The binder, an antibody Fv, covered a patch of strands and flanking loops on a carbohydrate binding module family 25 domain-containing protein from Myxococcus. The patch mixed exposed aromatic rings with small polar side chains and arginines.

Target sequence: MFASSNPLPFGSTAAIHYSADRLTQCRGTINGTTPGWTITGYYQFNDGPVQRFWVAGFSSTPNPPAPSIPLNTRGTLAIWFENTSRWGCQTWDSNFGNNHVFTVQ

Starting binder: VH: QVQLQESGPGLVAPSQSLSITCTVSGFSLTSYTVNWVRQPPGKGLEWLGMINSRGGTAYNSALKSRLSISKDNSKSQVFLKMNSLHTDDTARYYCARELWYILDYWGQGTTVTVSS VL: DIVLTQSPASLSASVGETVTITCRASGNVYKVVAWYQQKQGKSPQLLVYYNSILEDGVPSRFSGSGSGTQYSLKINSLQPDDFGSYYCQHMLSEFTFGGGTKLEIK

In silico complex, binder last:
Amino acid sequence: MFASSNPLPFGSTAAIHYSADRLTQCRGTINGTTPGWTITGYYQFNDGPVQRFWVAGFSSTPNPPAPSIPLNTRGTLAIWFENTSRWGCQTWDSNFGNNHVFTVQ
Amino acid sequence: QVQLQESGPGLVAPSQSLSITCTVSGFSLTSYTVNWVRQPPGKGLEWLGMINSRGGTAYNSALKSRLSISKDNSKSQVFLKMNSLHTDDTARYYCARELWYILDYWGQGTTVTVSS
Amino acid sequence: DIVLTQSPASLSASVGETVTITCRASGNVYKVVAWYQQKQGKSPQLLVYYNSILEDGVPSRFSGSGSGTQYSLKINSLQPDDFGSYYCQHMLSEFTFGGGTKLEIK
């Protein structure tokens, strides 16, 4: 997670830095080498629509770049993560149900 | 055995609302994400949106102002609502289970015709 | 959002031929590409995921390949049962489908 500031400046862009090591319950490989799991991130401004993005998994290299979130809405930005697998495992990192919450001002 | 089955109105007038129910069996809505996909006659597949195991929703950005997805975990049902229908919304509507990033089980789909 | 452009839009081929369907992405999709087959009047079915991994029960005459923005599905020794439509799919933020390729038997 990025931790350098809260609140976040309105009008800027926030990059999400999430360590896959935080969420390890749904791991495994296909054919011994390809990750059969993903970590999906979610974000929501206030009570608005949920957006989702890919964080990790599927490939050993290269992974997609960390997503950037345009901070064009003042208020609350909530972020949480999900680990899923090809075999139906599911776990969450929702900061003990409170999510990872930032203020945009 | 994983199954999904869509049930919809068949024929709907323009400007009205569409409601479709996806009834699932063989898995729990508290453990899987369900997606909605439509296919106009003779055309390709268009993703509409999803509801995850915790009830969080996301929508196709081009359609999001007209879409609502909800569910009832105890009845094993997922609901799609679309407002302000146009004739271009005529399509076969599918619900599908998301496993990982893929859609591994699909319903048979239900055809909705938007016509006066 | 990533746009997936499939080509050709339609294709006629004879049983026993080898065909290739392509999917071009508007940006890098990191091999996170799936292919679906849809037979006339039926729901789509997964064939290939993560670019080149066959779903269980899919014949080995199907193969996927590609990297970056260019991906393809190859069908060796085309059978009558292979006729239908094929869609590529990606998910980085939203599910995105290619426009489809209709495969008709000559």
């Amino acid at each position: 997670m990025f931790a350098s500031s809260n609140p976040l400046p309105f009008g800027s862009t926030a990059a999400i830095h999430y360590s896959a090591d935080r969420l390890t319950q749904c791991r495994g490989t296909i054919n011994g080498t390809t990750p059969g799991w993903t970590i999906t991130g979610y974000y929501q401004f206030n009570d608005g629509p949920v957006q989702r993005f890919w964080v990790a998994g599927f490939s050993s290299t290269p992974n997609p770049p960390a997503p950037s979130i345009p901070l064009n809405t003042r208020g609350t930005l909530a972020i949480w993560f999900e680990n899923t697998s090809r075999w139906g495992c599911q776990t969450w990192d929702s900061n003990f149900g409170n999510n990872h919450v930032f203020t945009v001002q | 055995q994983v199954q999904l089955q869509e049930s919809g109105p068949g024929l709907v007038a323009p400007s009205q609302s569409l409601s479709i129910t996806c009834t699932v069996s063989g898995f729990s809505l508290t453990s899987y994400t369900v997606n909605w996909v439509r296919q106009p006659p003779g055309k390709g597949l268009e993703w509409l949106g999803m509801i995850n195991s915790r009830g969080g929703t996301a929508y196709n950005s081009a359609l999001k102002s007209r879409l609502s997805i909800s569910k009832d975990n105890s009845k094993s049902q997922v609901f799609l609502k679309m407002n302000s229908l146009h004739t271009d919304d005529t399509a076969r509507y599918y619900c599908a289970r998301e496993l990982w990033y893929i859609l591994d089980y699909w319903g048979q789909g239900t055809t909705v015709t938007v016509s006066s | 959002d990533i746009v997936l452009t499939q080509s050709p839009a339609s294709l006629s081929a004879s049983v026993g031929e080898t065909v290739t369907i392509t999917c071009r992405a508007s940006g890098n999709v990191y091999k996170v590409v799936a292919w679906y087959q849809q037979k006339q009047g039926k729901s789509p079915q997964l064939l290939v995921y993560y670019n080149s991994i066959l779903e269980d029960g899919v014949p080995s005459r199907f193969s996927g390949s590609g990297s970056g923005t260019q991906y393809s599905l190859k069908i060796n020794s085309l059978q009558p049962d292979d006729f239908g439509s094929y869609y590529c799919q990606h998910m980085l933020s939203e599910f995105t489908f290619g426009g489809g390729t209709k495969l008709e038997i000559k």

All structures and binding outcomes here were computed, and none was measured in an experiment. Residues are numbered sequentially along each chain, not by an antibody scheme.

With the starting design as the template, incorporating light-chain Y49S and L92V was predicted to reduce affinity sharply. Framework Y49 had rested against target I30 and R86, while L92 in CDR-L3 lay against target W54 and shared a backbone hydrogen bond with it. Both replacements were smaller and may have left gaps, but the variant had no reliable modelled structure to check.

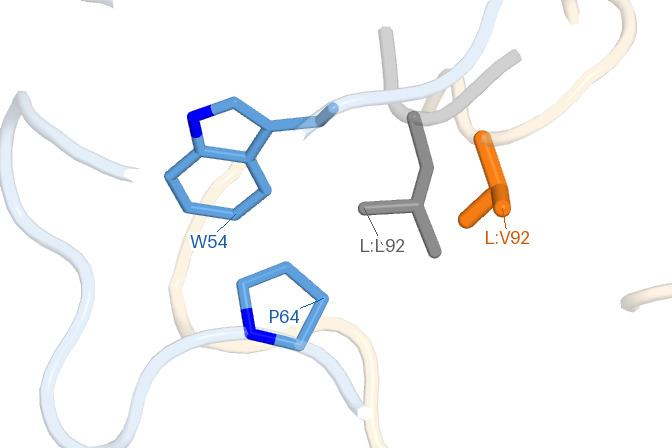
Light-chain L92V beside target W54 and P64, with the old side chain gray, the new one orange and target residues blue. These views use one predicted model apiece and draw its polar contacts as dashes; the text follows the consensus of the predictions, so the two can differ.

The complex bearing heavy-chain R54I and T57L, both in CDR-H2, was likely looser than the template's. R54 had leaned on target W92 and hydrogen-bonded to target S94, and T57 had paired backbones with target V50. Isoleucine cannot make that side-chain bond, though an uncertain pose left the cause open.

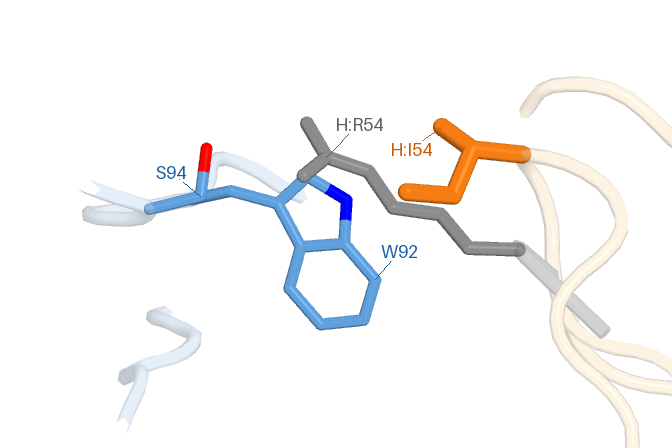
Heavy-chain R54I with target W92 and S94.

The model suggested that heavy-chain S31R with light-chain L92W left affinity higher than before. In CDR-H1, S31 had only grazed target Q90, whereas R31 hydrogen-bonded to it through its own backbone. Light-chain W92 kept contact with target W54 and reached target P64, plausibly because a broad ring fits well against proline. Either change could have helped, and the pair entered the template.

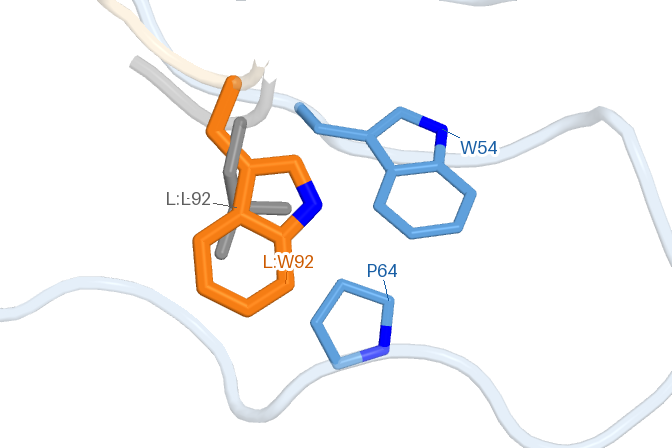
Light-chain L92W with target W54 and P64.

With heavy-chain N35L and R54H, predicted affinity fell. Leucine lost the faint contact that N35, in CDR-H1, had with target R52. Histidine still lay against target W92, but neighbouring heavy-chain S53 lost its hydrogen bond to target Q90, so the pair may have unsettled the loops.

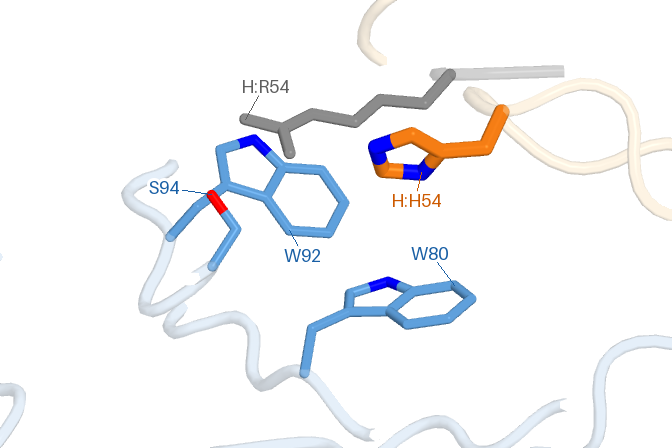
Heavy-chain R54H with target W80, W92 and S94.

Incorporating heavy-chain T57I and L99Q was predicted to boost affinity. I57 preserved the backbone pairing with target V50. In CDR-H3, L99 had touched target R86 and G88; glutamine stayed against R86 and added a hydrogen bond to it, suggesting that an amide suited this polar spot. Both changes were carried forward.

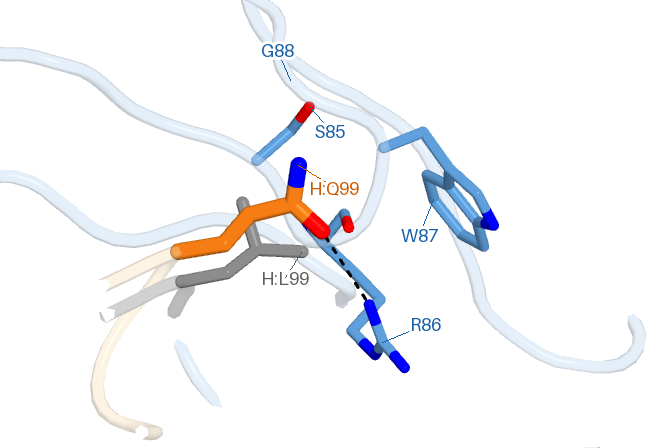
Heavy-chain L99Q with target S85, R86, W87 and G88.

The complex with heavy-chain Y59R and light-chain I53T was likely looser. Y59, in CDR-H2, had rested on target P49, which arginine scarcely reached. In CDR-L2, threonine still met target I30, but with less nonpolar surface than isoleucine. Poorer hydrophobic contact at either site could explain the loss.

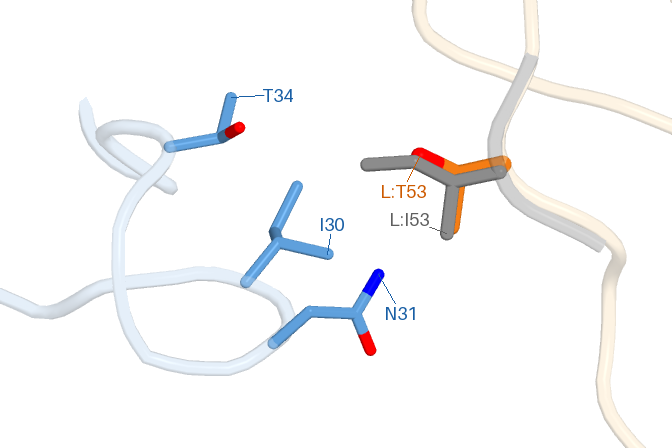
Light-chain I53T with target I30, N31 and T34.

Heavy-chain W100Q with light-chain M91F left modelled affinity about where it was. The CDR-H3 tryptophan had spread across target I30, G36, W37, T38, F58, S85 and R86. Glutamine gave up the first two but hydrogen-bonded to target T38, T84 and the S85 backbone, perhaps an even trade. In CDR-L3, phenylalanine met target R52 as methionine had. The template stayed unchanged.

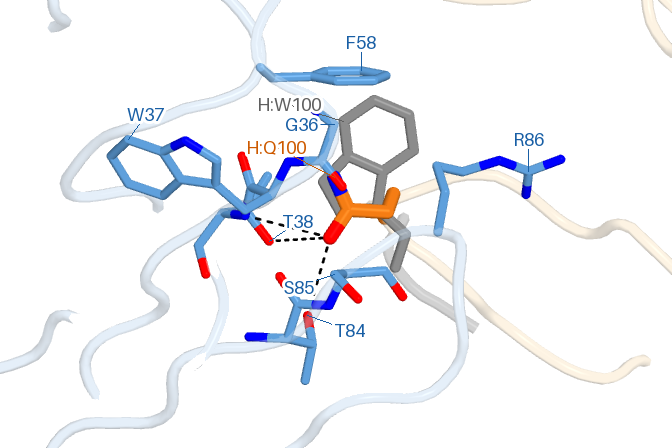
Heavy-chain W100Q with target W37, T38, F58, T84, S85 and R86.

Through heavy-chain W100T alone, predicted affinity rose. Threonine replaced the broad tryptophan footprint with a compact one at target T84 and S85. Next door, heavy-chain Y101 gained contact with target T38 and a hydrogen bond to target T40, so the smaller residue may have let this version of the loop settle better. T100 joined the template.

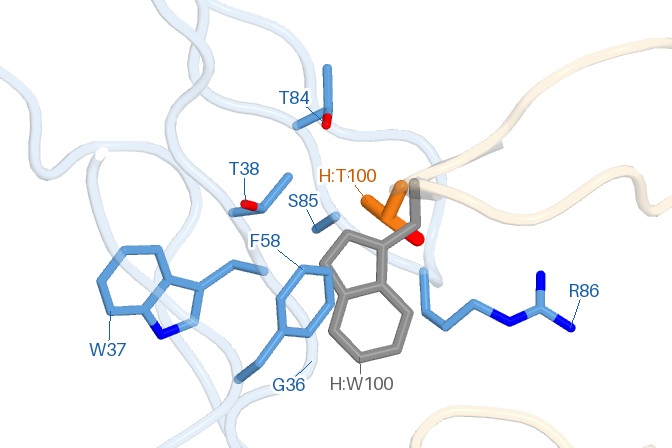
Heavy-chain W100T with target W37, T38, F58, T84, S85 and R86.

Adding heavy-chain Y101R and light-chain Y49F was expected to boost affinity. R101 kept the tyrosine's contacts with target T40 and W54, but lost those with target T38 and F58, along with the T40 hydrogen bond. It also sat near the like-charged target R52, so its contacts did not explain the gain. F49, lacking a hydroxyl, retained target I30 and R86 and added target F58, and light-chain I53 reached that ring too. Closer nonpolar packing there may have helped. Both changes were kept.

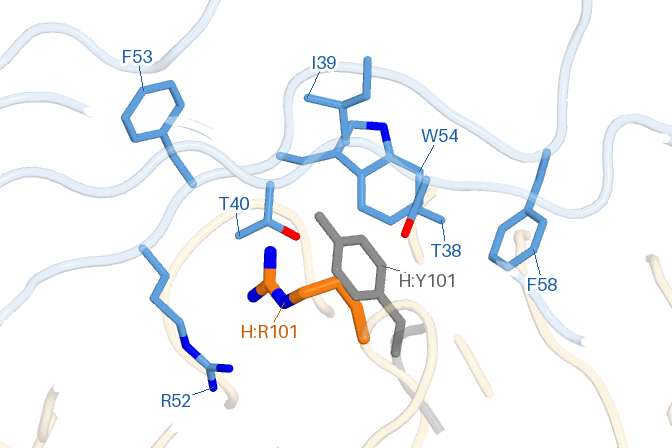
Heavy-chain Y101R with target T38, T40, R52, W54 and F58.

The complex bearing light-chain Y30E was likely about as tight as the template's. This CDR-L1 position swapped contact with target P64 for target P65, suggesting that the ring was dispensable here.

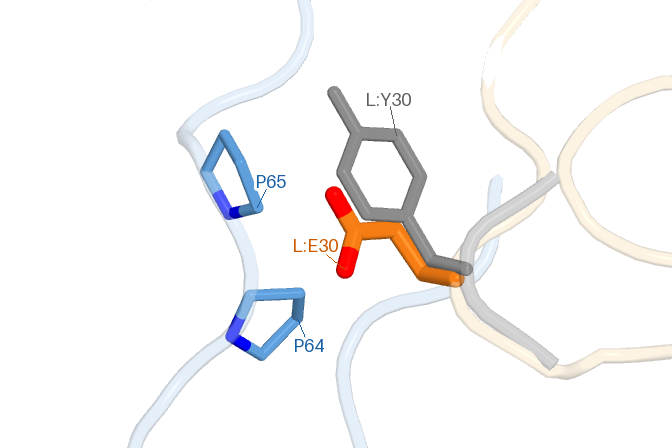
Light-chain Y30E with target P64 and P65.

The model suggested that light-chain S93T left affinity much as before. The CDR-L3 serine had skimmed target R52, while threonine touched target P67. Adjacent light-chain W92 gained a hydrogen bond to the target P65 backbone but lost packing against target W54 and P65, so the effects may have cancelled.

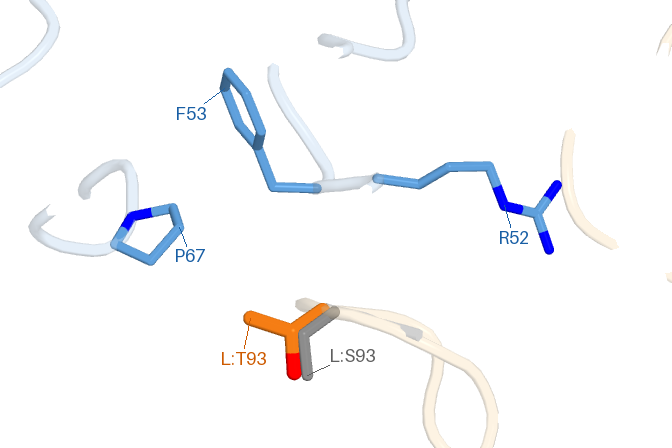
Light-chain S93T with target R52, F53 and P67.

With light-chain L54W, predicted affinity held steady. Leucine in CDR-L2 had only brushed target N31, and tryptophan found no lasting partner, so the extra bulk apparently went unused.

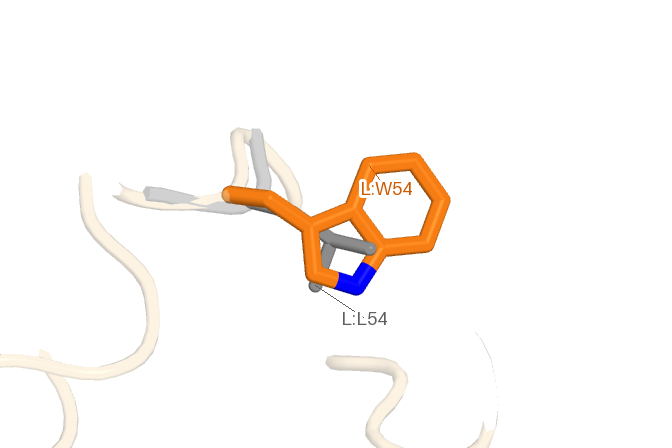
Light-chain L54W, with no target residue near enough to draw.

Incorporating heavy-chain G56S and T100W was not predicted to alter affinity appreciably. Serine firmed up a marginal CDR-H2 contact with target V50. The restored tryptophan reached target G36 and W37 but gave up the template's contact with target T38. Threonine's earlier advantage may have depended on its neighbours, or serine may have offset a cost. Neither change was adopted.

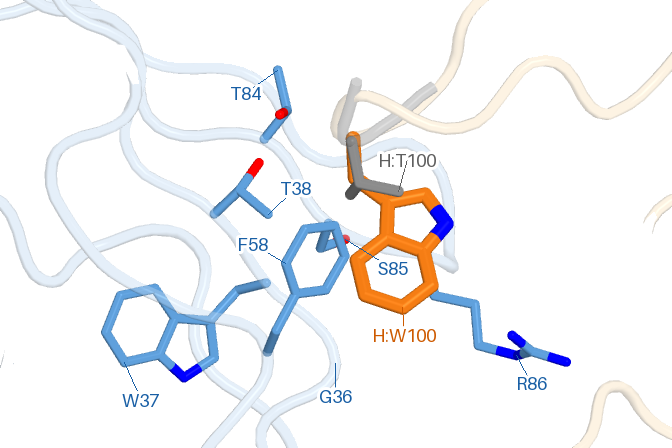
Heavy-chain T100W with target G36, W37, T38, F58 and R86.

The complex with heavy-chain N52D and I57L was likely little different from the template's. In CDR-H2, aspartate remained at the fringe of target Y42 and W92, like asparagine. Leucine kept the bond to target V50, as expected for a backbone interaction. Its tolerance here hinted that R54I had driven the earlier loss alongside T57L, although the templates differed.

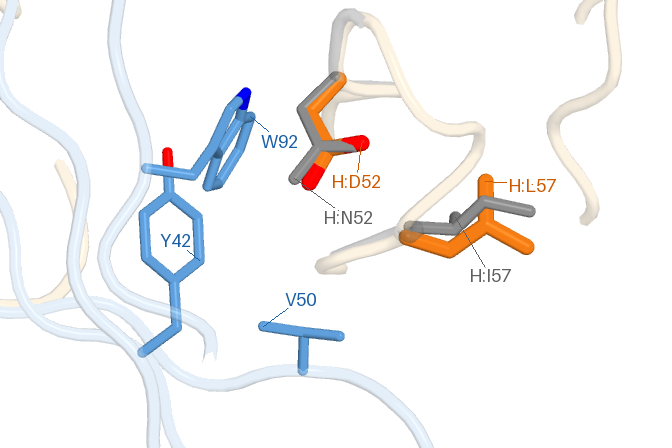
Heavy-chain I57L and N52D with target Y42, V50 and W92.

Light-chain F49I with E55D left computed affinity roughly where it was. Isoleucine let go of target I30 and R86 but held target F58, while the shorter acid in CDR-L2 preserved the salt bridge to R86. A nonpolar side chain at light-chain 49 seemed sufficient, even without a ring.

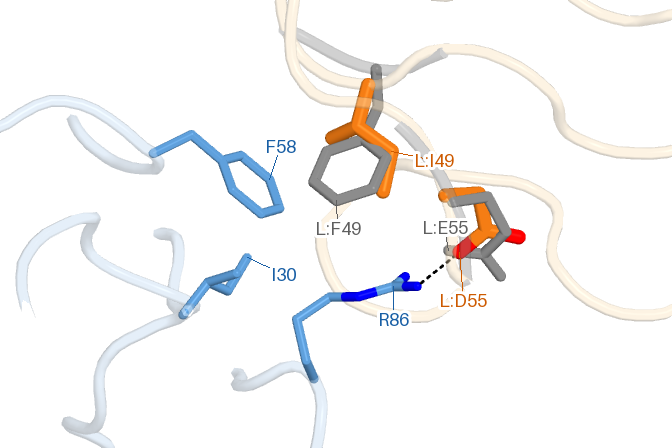
Light-chain F49I and E55D with target I30, F58 and R86.

Through heavy-chain Y32F, the binder lost a CDR-H1 hydroxyl, and predicted affinity held steady. Both rings merely grazed target G88, so the hydroxyl probably contributed little.

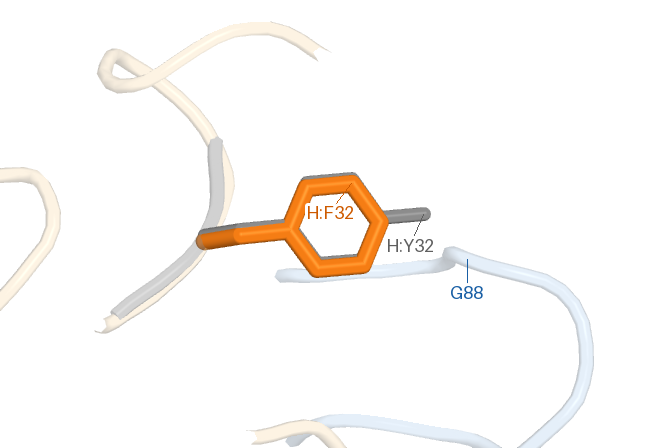
Heavy-chain Y32F with target G88.

Incorporating light-chain Y50W and E94Y was predicted to reduce affinity. In CDR-L2, the larger ring kept target W54 and F58 but lost target S59. In CDR-L3, tyrosine lost glutamate's slight contact with target R52. A poorer ring fit, or removal of an acid near that arginine, could have been responsible.

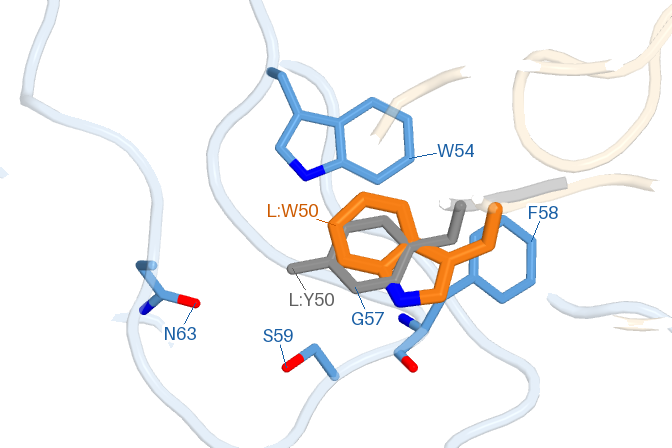
Light-chain Y50W with target W54, F58 and S59.

The complex bearing heavy-chain M50L and R101F was likely far looser. Leucine in CDR-H2 still met target R52, and phenylalanine still met target T40 and W54 while removing a like-charge pairing, so these contacts did not explain the drop. Heavy-chain A58 and Y59 lost target V50 and P49, however, hinting at a shift in how the binder sat.

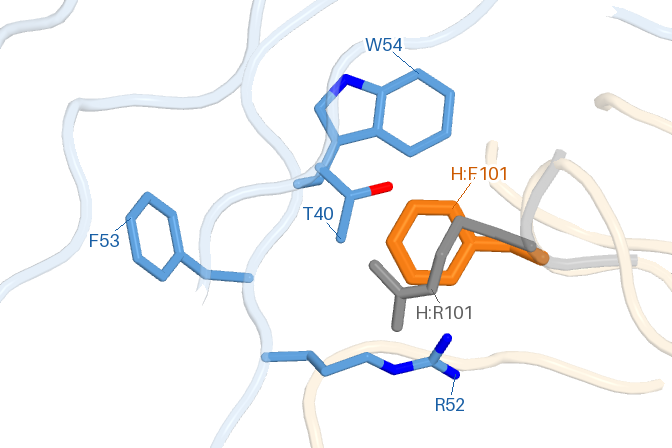
Heavy-chain R101F with target T40, R52 and W54.

The best design was therefore the template carrying heavy-chain S31R, T57I, L99Q, W100T and Y101R with light-chain Y49F and L92W. It had a confidently modelled interface and was predicted to bind far better than the start.

Final binder: VH: QVQLQESGPGLVAPSQSLSITCTVSGFSLTRYTVNWVRQPPGKGLEWLGMINSRGGIAYNSALKSRLSISKDNSKSQVFLKMNSLHTDDTARYYCAREQTRILDYWGQGTTVTVSS VL: DIVLTQSPASLSASVGETVTITCRASGNVYKVVAWYQQKQGKSPQLLVFYNSILEDGVPSRFSGSGSGTQYSLKINSLQPDDFGSYYCQHMWSEFTFGGGTKLEIK

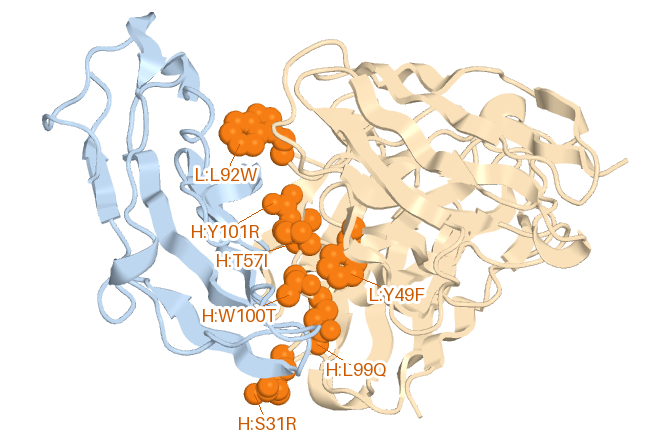
The whole final complex, with the target pale blue, the binder pale orange and side chains that differ from the start as orange spheres.

Overall, the predictions favored nonpolar cover for target W54, F58 and the P64 to P67 loop, supplied by tryptophan at light-chain 92, tyrosine at light-chain 50 and hydrophobic residues at light-chain 49 and 53. Acids at heavy-chain 98 and light-chain 55 formed salt bridges with target R52 and R86. Around target T84 to Q90, the favored design used compact threonine at heavy-chain 100 and hydrogen bonds from heavy-chain R31, S53 and Q99. Heavy-chain 57 paired backbones with target V50 and tolerated either isoleucine or leucine.

The predictions also favored keeping heavy-chain M50, R54, Y59 and R101, and avoiding small side chains at light-chain 49 and 92 together or extra bulk at light-chain 50 and 94 together. Those cautions all came from paired changes, so no single residue could be blamed. Changes at the rim, such as light-chain 30 and 54 or heavy-chain 32, offered no clear predicted gain.